Student: The target is a probable molybdenum cofactor guanylyltransferase from a Marinimicrobia bacterium, possibly just one domain: MISASAFILIGGKSDRFGSQKWQSIIAGKSVFDHIWDACSGFEHRFVIGKKKPHKLVKPFIFDELEIQAPINGLYTALKHSKTDWILLLSCDLPLIDADVFQTLWDTRTKEADAVIPVAYDRNQGTSALYHKRILPHLESTFQHADHSLYSLTEKLNSIKVEFRDDKRFWNMNTKKDFVEISNFIANKV

The starting design is a 66-residue minibinder: MPFRAKDGIISLDDARILREAKRRIRSGSFTGKGDKRRMYILLRAALKRTKNADMRRELLELMRAL

Predicted starting complex, target first:
Amino acid sequence: MISASAFILIGGKSDRFGSQKWQSIIAGKSVFDHIWDACSGFEHRFVIGKKKPHKLVKPFIFDELEIQAPINGLYTALKHSKTDWILLLSCDLPLIDADVFQTLWDTRTKEADAVIPVAYDRNQGTSALYHKRILPHLESTFQHADHSLYSLTEKLNSIKVEFRDDKRFWNMNTKKDFVEISNFIANKV
Amino acid sequence: MPFRAKDGIISLDDARILREAKRRIRSGSFTGKGDKRRMYILLRAALKRTKNADMRRELLELMRAL
Repeated sequence: MISASAFILIGGKSDRFGSQKWQSIIAGKSVFDHIWDACSGFEHRFVIGKKKPHKLVKPFIFDELEIQAPINGLYTALKHSKTDWILLLSCDLPLIDADVFQTLWDTRTKEADAVIPVAYDRNQGTSALYHKRILPHLESTFQHADHSLYSLTEKLNSIKVEFRDDKRFWNMNTKKDFVEISNFIANKV
Repeated sequence: MPFRAKDGIISLDDARILREAKRRIRSGSFTGKGDKRRMYILLRAALKRTKNADMRRELLELMRAL
């Protein structure tokens, strides 16, 4: 059990995929269901989006800011969280698992503002833990033009964990990705 | 609080050592002094590789708790 709240972001840029990518079925479950179930060890789980899908029965929070960027989801999550720590998680990582989250949780320090995986030579800011204390920094950031999660996380007291090319961070951005990931899962058994 | 860029990245292997140490100290699952000594050696090696000051303090606290 992780004493934190998971906030799963739906929506955002789906143009390259041509449909709502989180609804795609892999191994008998939607990508959303894979990701939701991977978060089952968290004390609370929520979905954040601009529009509530008609059939969604999971707890849903509307994104509070008008700008379309992942940092808006982070702000919304921190404003609504009843726990000090939150997971911000995009709905494009069908291979992500609970072991990743437990590893991030256990590498927290007393002073850390965030615990961020580094995979494929990138900060994975939308599969990372954030402490609620950063909220004033976010409010200050929105008074400026730079809305980048990368810029924010470089300013925070961040602990970074190196995953290299771990396939659990394989982003599903295109239908080619969907096919390759589906084949990977089918062949792994 | 000062922001720290370029503090270095903890390896996944060292993060796993930290995780295992925390789990076993919490659960009391060490099976003797040899088992604790092996964990101490792993933590000390992780400490030598770790540059982040907060993580170094965490590792030292775990080593003291063995």

Where does it sit?

Tutor: Along the target's strand from Ser158 to Glu162, and against a helix carrying Asp99 to Thr107 and the loop after it. All structures and outcomes here are computed predictions, not measurements.

Student: Does A5L+L12I compromise binding relative to the starting design?

Tutor: Yes, it is predicted to, so the start remains the running best. Binder position 5 has no stable contact either way. Ile12, like leucine, pairs its backbone with target Glu162 and rests against Phe163, so the contacts don't explain the loss.

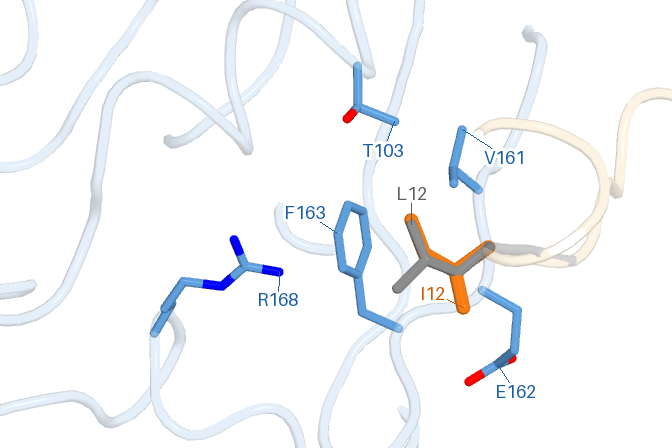
L12I, with the old side chain gray, the new one orange, and target residues including Glu162 and Phe163 blue. In every panel, a dashed line is a polar contact in that particular model; a bond that most other predictions lack is treated as absent in the text.

Student: Would R4Q+A15D likely compromise the binder's hold?

Tutor: Yes, severely: no reliable bound arrangement is predicted. Binder Arg4 originally hydrogen-bonds to target Asn157, while Ala15 grazes target Thr103, Thr107 and Val161. Losing that bond or forcing a charge into a tight space could be responsible.

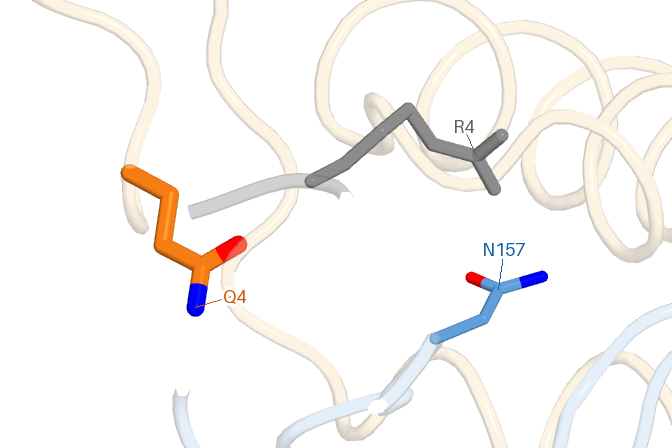
R4Q overlaid on the earlier design's pose, beside target Asn157.

Student: What happens to binding when the binder carries R19S?

Tutor: Predicted binding improves, making this the running best. Arg19 forms salt bridges with target Asp99 and Asp106 and also contacts Gln102 and Thr103. Serine simply sits against Asp106 and hydrogen-bonds to it. A short polar group may fit this helix more comfortably, despite giving up salt bridges.

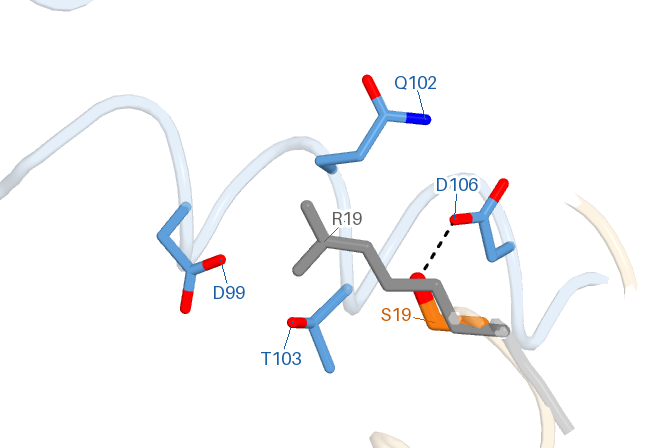
R19S with target Asp99, Gln102, Thr103 and Asp106.

Student: What's the verdict on L12Y+R23Q?

Tutor: Favorable: stronger predicted binding, and both carry forward. Tyr12 keeps leucine's contacts with target Glu162 and Phe163, adds packing against Thr103 and Val161, and hydrogen-bonds to Arg168. Gln23 meets target Gln102, where arginine has no lasting partner. A broad ring with a polar tip plausibly suits that mixed surface, though either replacement could supply the gain.

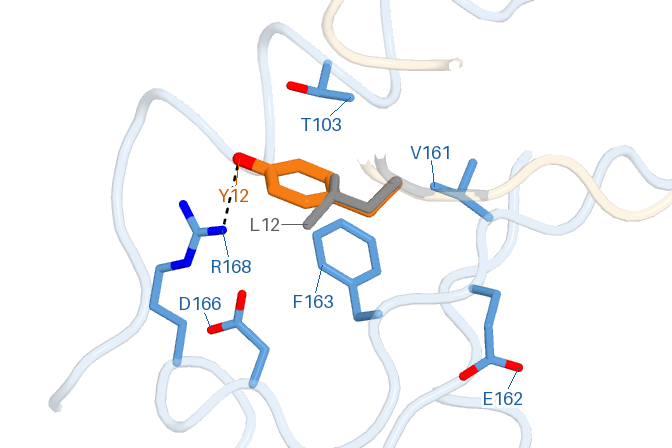
L12Y with target Thr103, Val161, Phe163 and Arg168.

Student: Is L60I affinity-enhancing, affinity-reducing or affinity-neutral?

Tutor: Neutral, as modelled, so it isn't kept. Neither side chain at this spot in the binder's third helix engages the target.

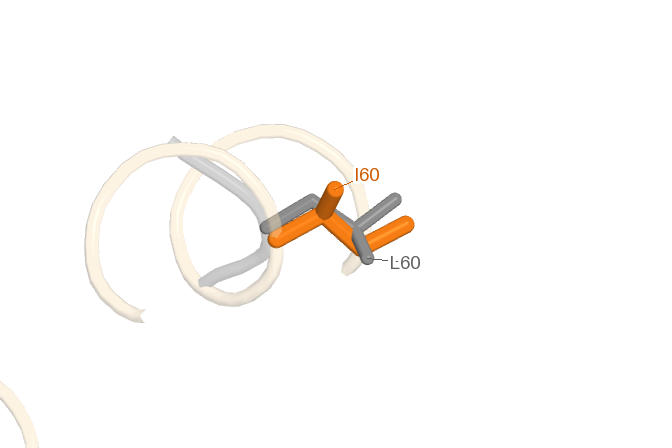
L60I, with no target residue near enough to draw.

Student: Does R26E push affinity up or down?

Tutor: Neither, the prediction suggests. Arg26, in the binder's first helix, only brushes target Gln102 and Asp106, and glutamate finds no partner, so little seems at stake. Arginine stays.

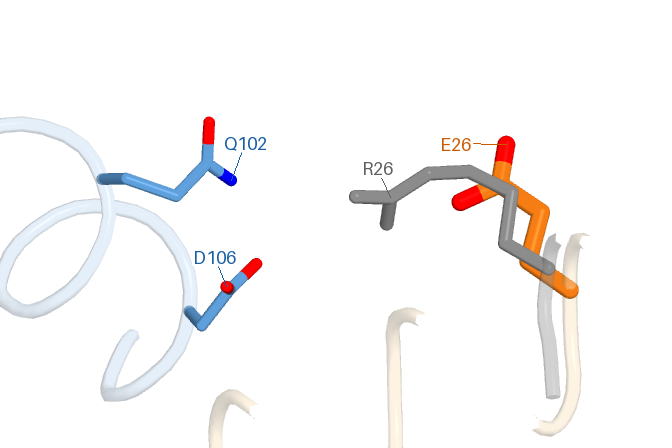
R26E with target Gln102 and Asp106.

Student: Does D7A+E58D compromise binding relative to the running best?

Tutor: No, it is predicted to match it, and isn't adopted. Ala7 gives up a hydrogen bond to target Ser158's backbone but removes a negative charge near Glu154, perhaps an even trade. Binder position 58 stays marginal beside target Arg108 and Thr109, while binder Ile9 and Tyr12 lose some strand packing.

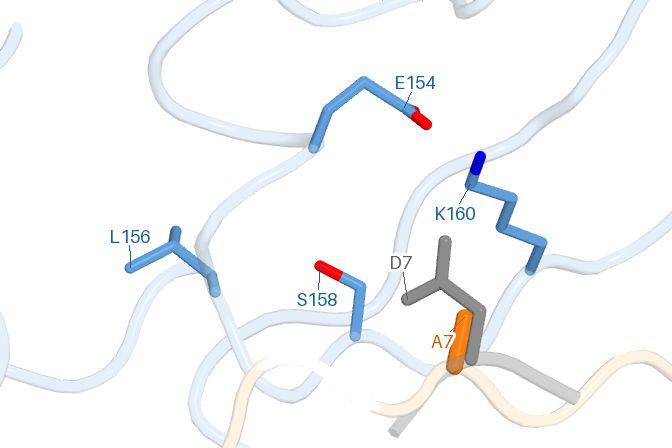
D7A with target Glu154, Ser158 and Lys160.

Student: Would A5S+D7Y likely loosen the hold?

Tutor: Yes, greatly, and the modelled binder has no dependable placement. Ala5 has no regular contact to lose, and the previous step suggests Asp7's bond to target Ser158 is expendable. Tyrosine's bulk or serine's polarity may instead disturb this binder loop.

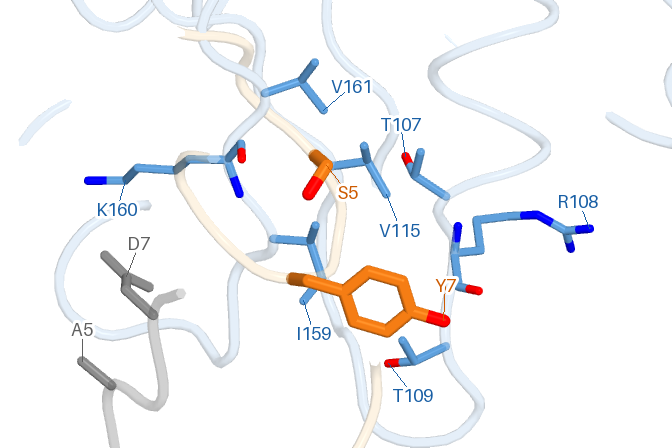
A5S+D7Y overlaid on the earlier design's pose, with target Thr107 to Thr109 and Ile159 to Val161.

Student: What happens with Q23H?

Tutor: Binding is expected to stay level, and Gln23 remains. Histidine loses the packing against target Gln102, which suggests that contact matters little.

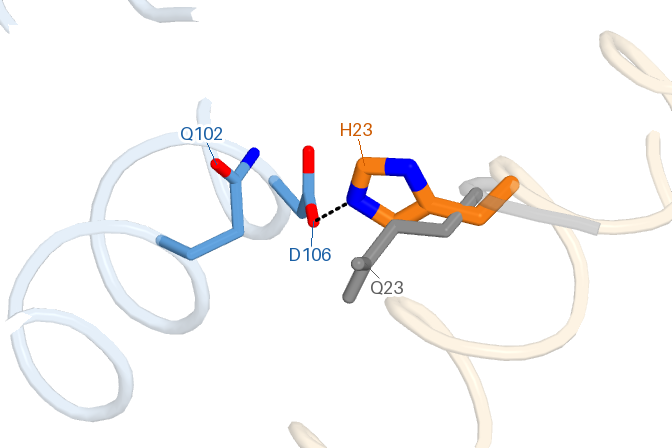
Q23H with target Gln102 and Asp106.

Student: What's the verdict on R16Q+K22Q?

Tutor: Unfavorable: weaker predicted binding. Gln16 hydrogen-bonds to target Asp99, which arginine only skims here. Gln22 keeps lysine's packing and bond to target Asp106's backbone, though binder Leu18 loses its packing on that residue. Removing two positive charges facing an acidic helix may be the cost.

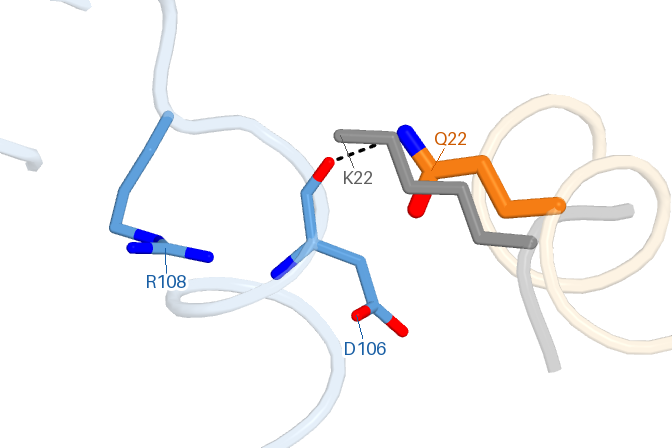
K22Q with target Asp106 and Arg108.

Student: How would you categorise G8N+M55L?

Tutor: Affinity-enhancing in the prediction, and it becomes the running best. Asn8 retains glycine's backbone pairing with target Lys160 and adds a hydrogen bond to Ser158's backbone. Leu55, like methionine, lies against target Thr109 and Ile159. The extra bond may secure the binder's loop, but this step doesn't separate the two replacements.

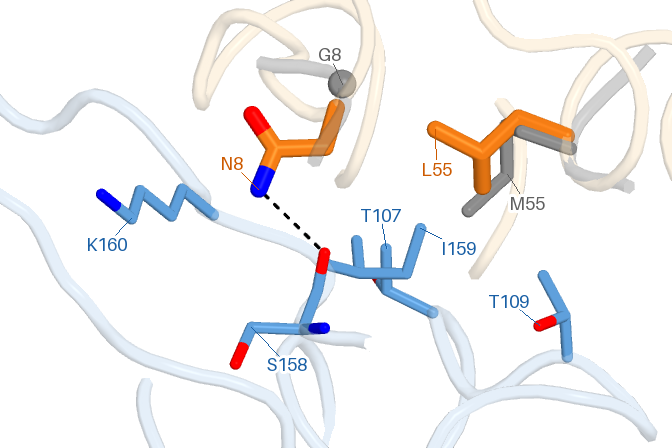
G8N+M55L with target Thr109, Ser158, Ile159 and Lys160.

Student: In your opinion, does D54S move affinity up or down?

Tutor: Neither direction, as computed. Serine stays against target Thr109 and trades charge repulsion with Glu111 for a hydrogen bond. Binder Glu58 loses its contact with Thr109, possibly offsetting that. Asp54 stays.

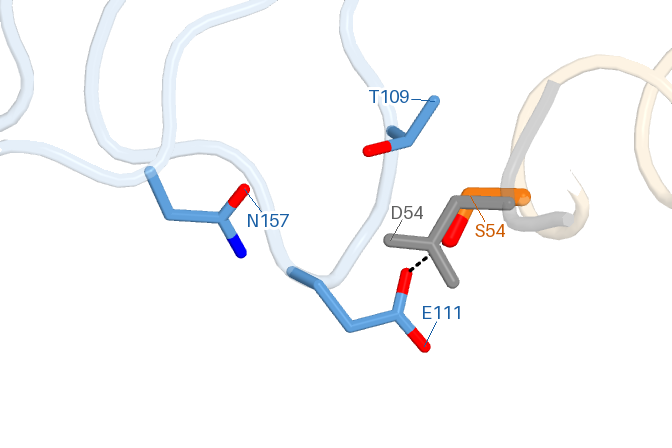
D54S with target Thr109, Glu111 and Asn157.

Student: Does S29T+E58L compromise binding?

Tutor: No, it matches the running best in predicted binding, and isn't kept. Binder loop position 29 has no consistent partner either way. Leu58 exchanges packing on target Thr109 for glancing contact with Asp106 and Arg108, and binder Lys22 comes near the similarly charged Arg108, all apparently with little net effect.

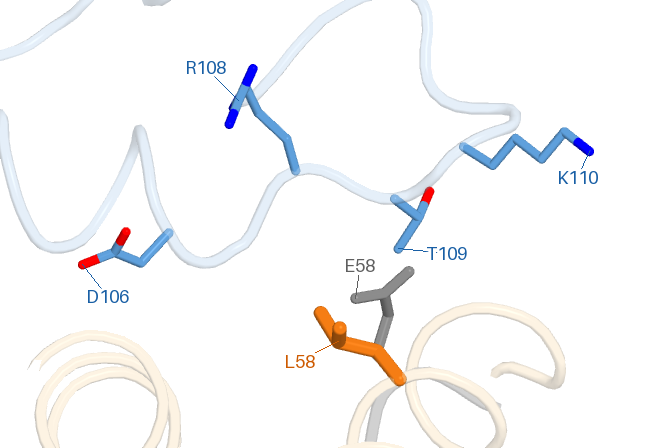
E58L with target Asp106, Arg108 and Thr109.

Student: Would M1K+N8S likely weaken the hold?

Tutor: Unlikely; the modelled hold stays the same, as does the running best. Binder position 1 remains uninvolved. Ser8 reproduces asparagine's bonds to target Ser158 and Lys160, so either small polar residue seems to serve.

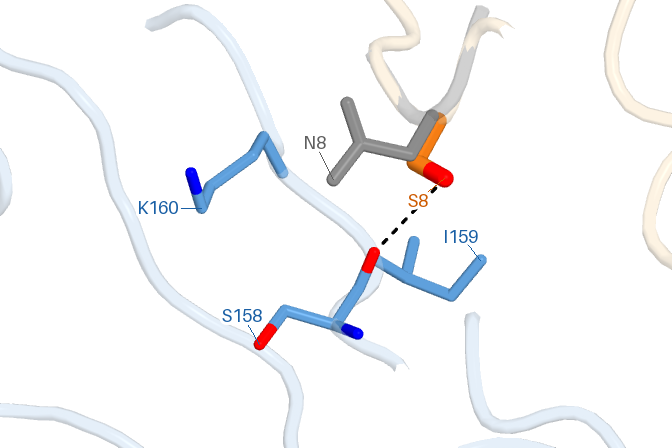
N8S with target Ser158, Ile159 and Lys160.

Student: What happens when the binder carries L18K+K22R?

Tutor: Predicted binding deteriorates sharply. Leu18 lightly touches target Asp106 and Thr107. Lys18 takes over the bond to Asp106's backbone from position 22, where arginine disengages, and binder Gln23 leaves target Gln102. A charge in leucine's place may unsettle the meeting of the helices, though losing Lys22 could matter too.

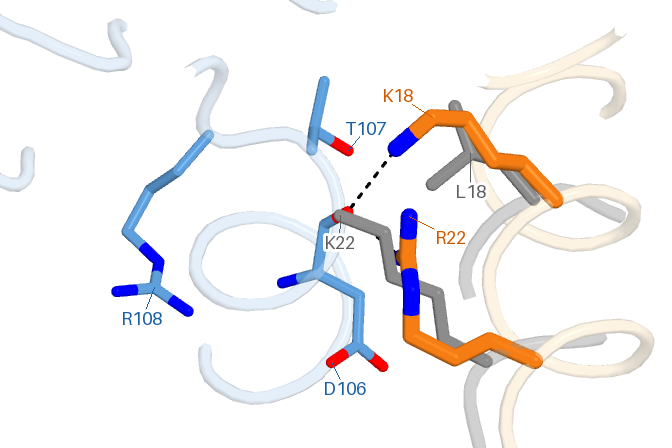
L18K+K22R with target Asp106, Thr107 and Arg108.

Student: What's the verdict on R26V+D54E?

Tutor: Indifferent: no real predicted change, so neither is kept. Valine loses the salt bridge Arg26 makes with target Asp106 in the running best. Glu54 adds hydrogen bonds to target Thr109 and Asn157 but remains near negative Glu111. The effects may cancel, or both be small.

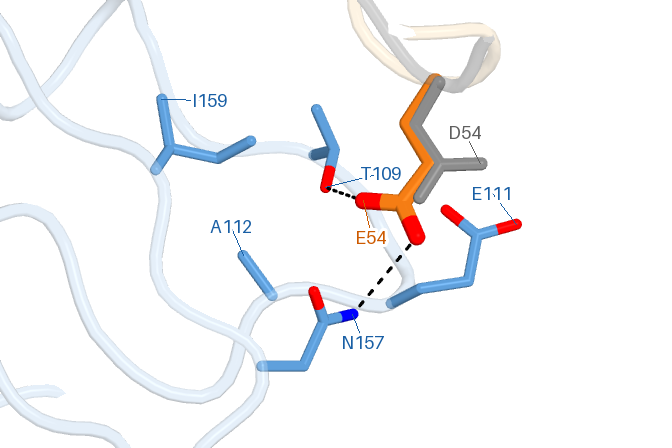
D54E with target Thr109, Glu111 and Asn157.

Student: Which category fits N8E+L18V?

Tutor: Affinity-reducing, by prediction. Glu8 keeps the backbone pairing with target Lys160 and adds a salt bridge to it, but loses the bond to Ser158. The shorter Val18 no longer reaches target Thr107. Either loss could outweigh the new attraction.

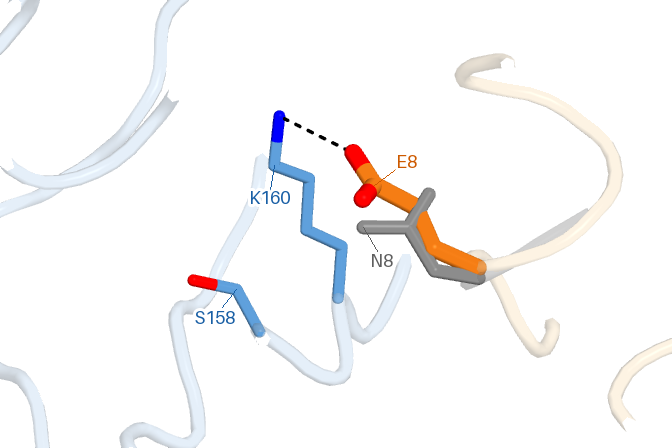
N8E with target Ser158 and Lys160.

Student: Which design comes out best overall?

Tutor: The one carrying G8N+L12Y+R19S+R23Q+M55L, predicted to bind far better than the start, with a confidently modelled interface: MPFRAKDNIISYDDARILSEAKQRIRSGSFTGKGDKRRMYILLRAALKRTKNADLRRELLELMRAL

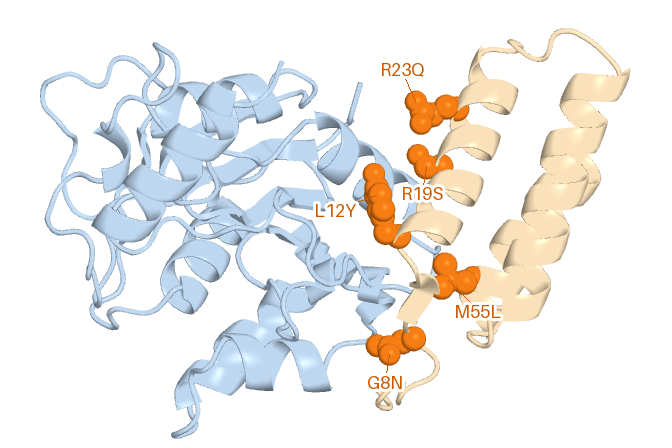
The final complex, with the target pale blue, the binder pale orange and side chains differing from the start as orange spheres.

Student: So what does this target want from a binder?

Tutor: The predictions favor backbone pairing with target Lys160 and Glu162 through binder positions 8, 10 and 12, with Ile9 and Ile10 packing along that strand. They favor asparagine or serine at 8 to reach target Ser158, and tyrosine at 12 to cover Thr103, Val161 and Phe163 while bonding to Asp99 and Arg168. Binder Leu55 supplies nonpolar contact with target Thr109 and Ile159. The preferences at 8, 12 and 55 all come from paired replacements.

Facing the target's acidic helix, the predictions favor a small serine at 19, and keeping Ala15, Leu18 and the positive Arg16 and Lys22. Binder positions 23, 26, 54 and 58 tolerate the alternatives tried. Again on paired evidence, the predictions argue against charges at 15 or 18, neutralising 16 and 22 together, glutamate at 8 with a shorter residue at 18, and disturbing the loop around Arg4, Ala5 and Asp7, particularly with bulk at 7.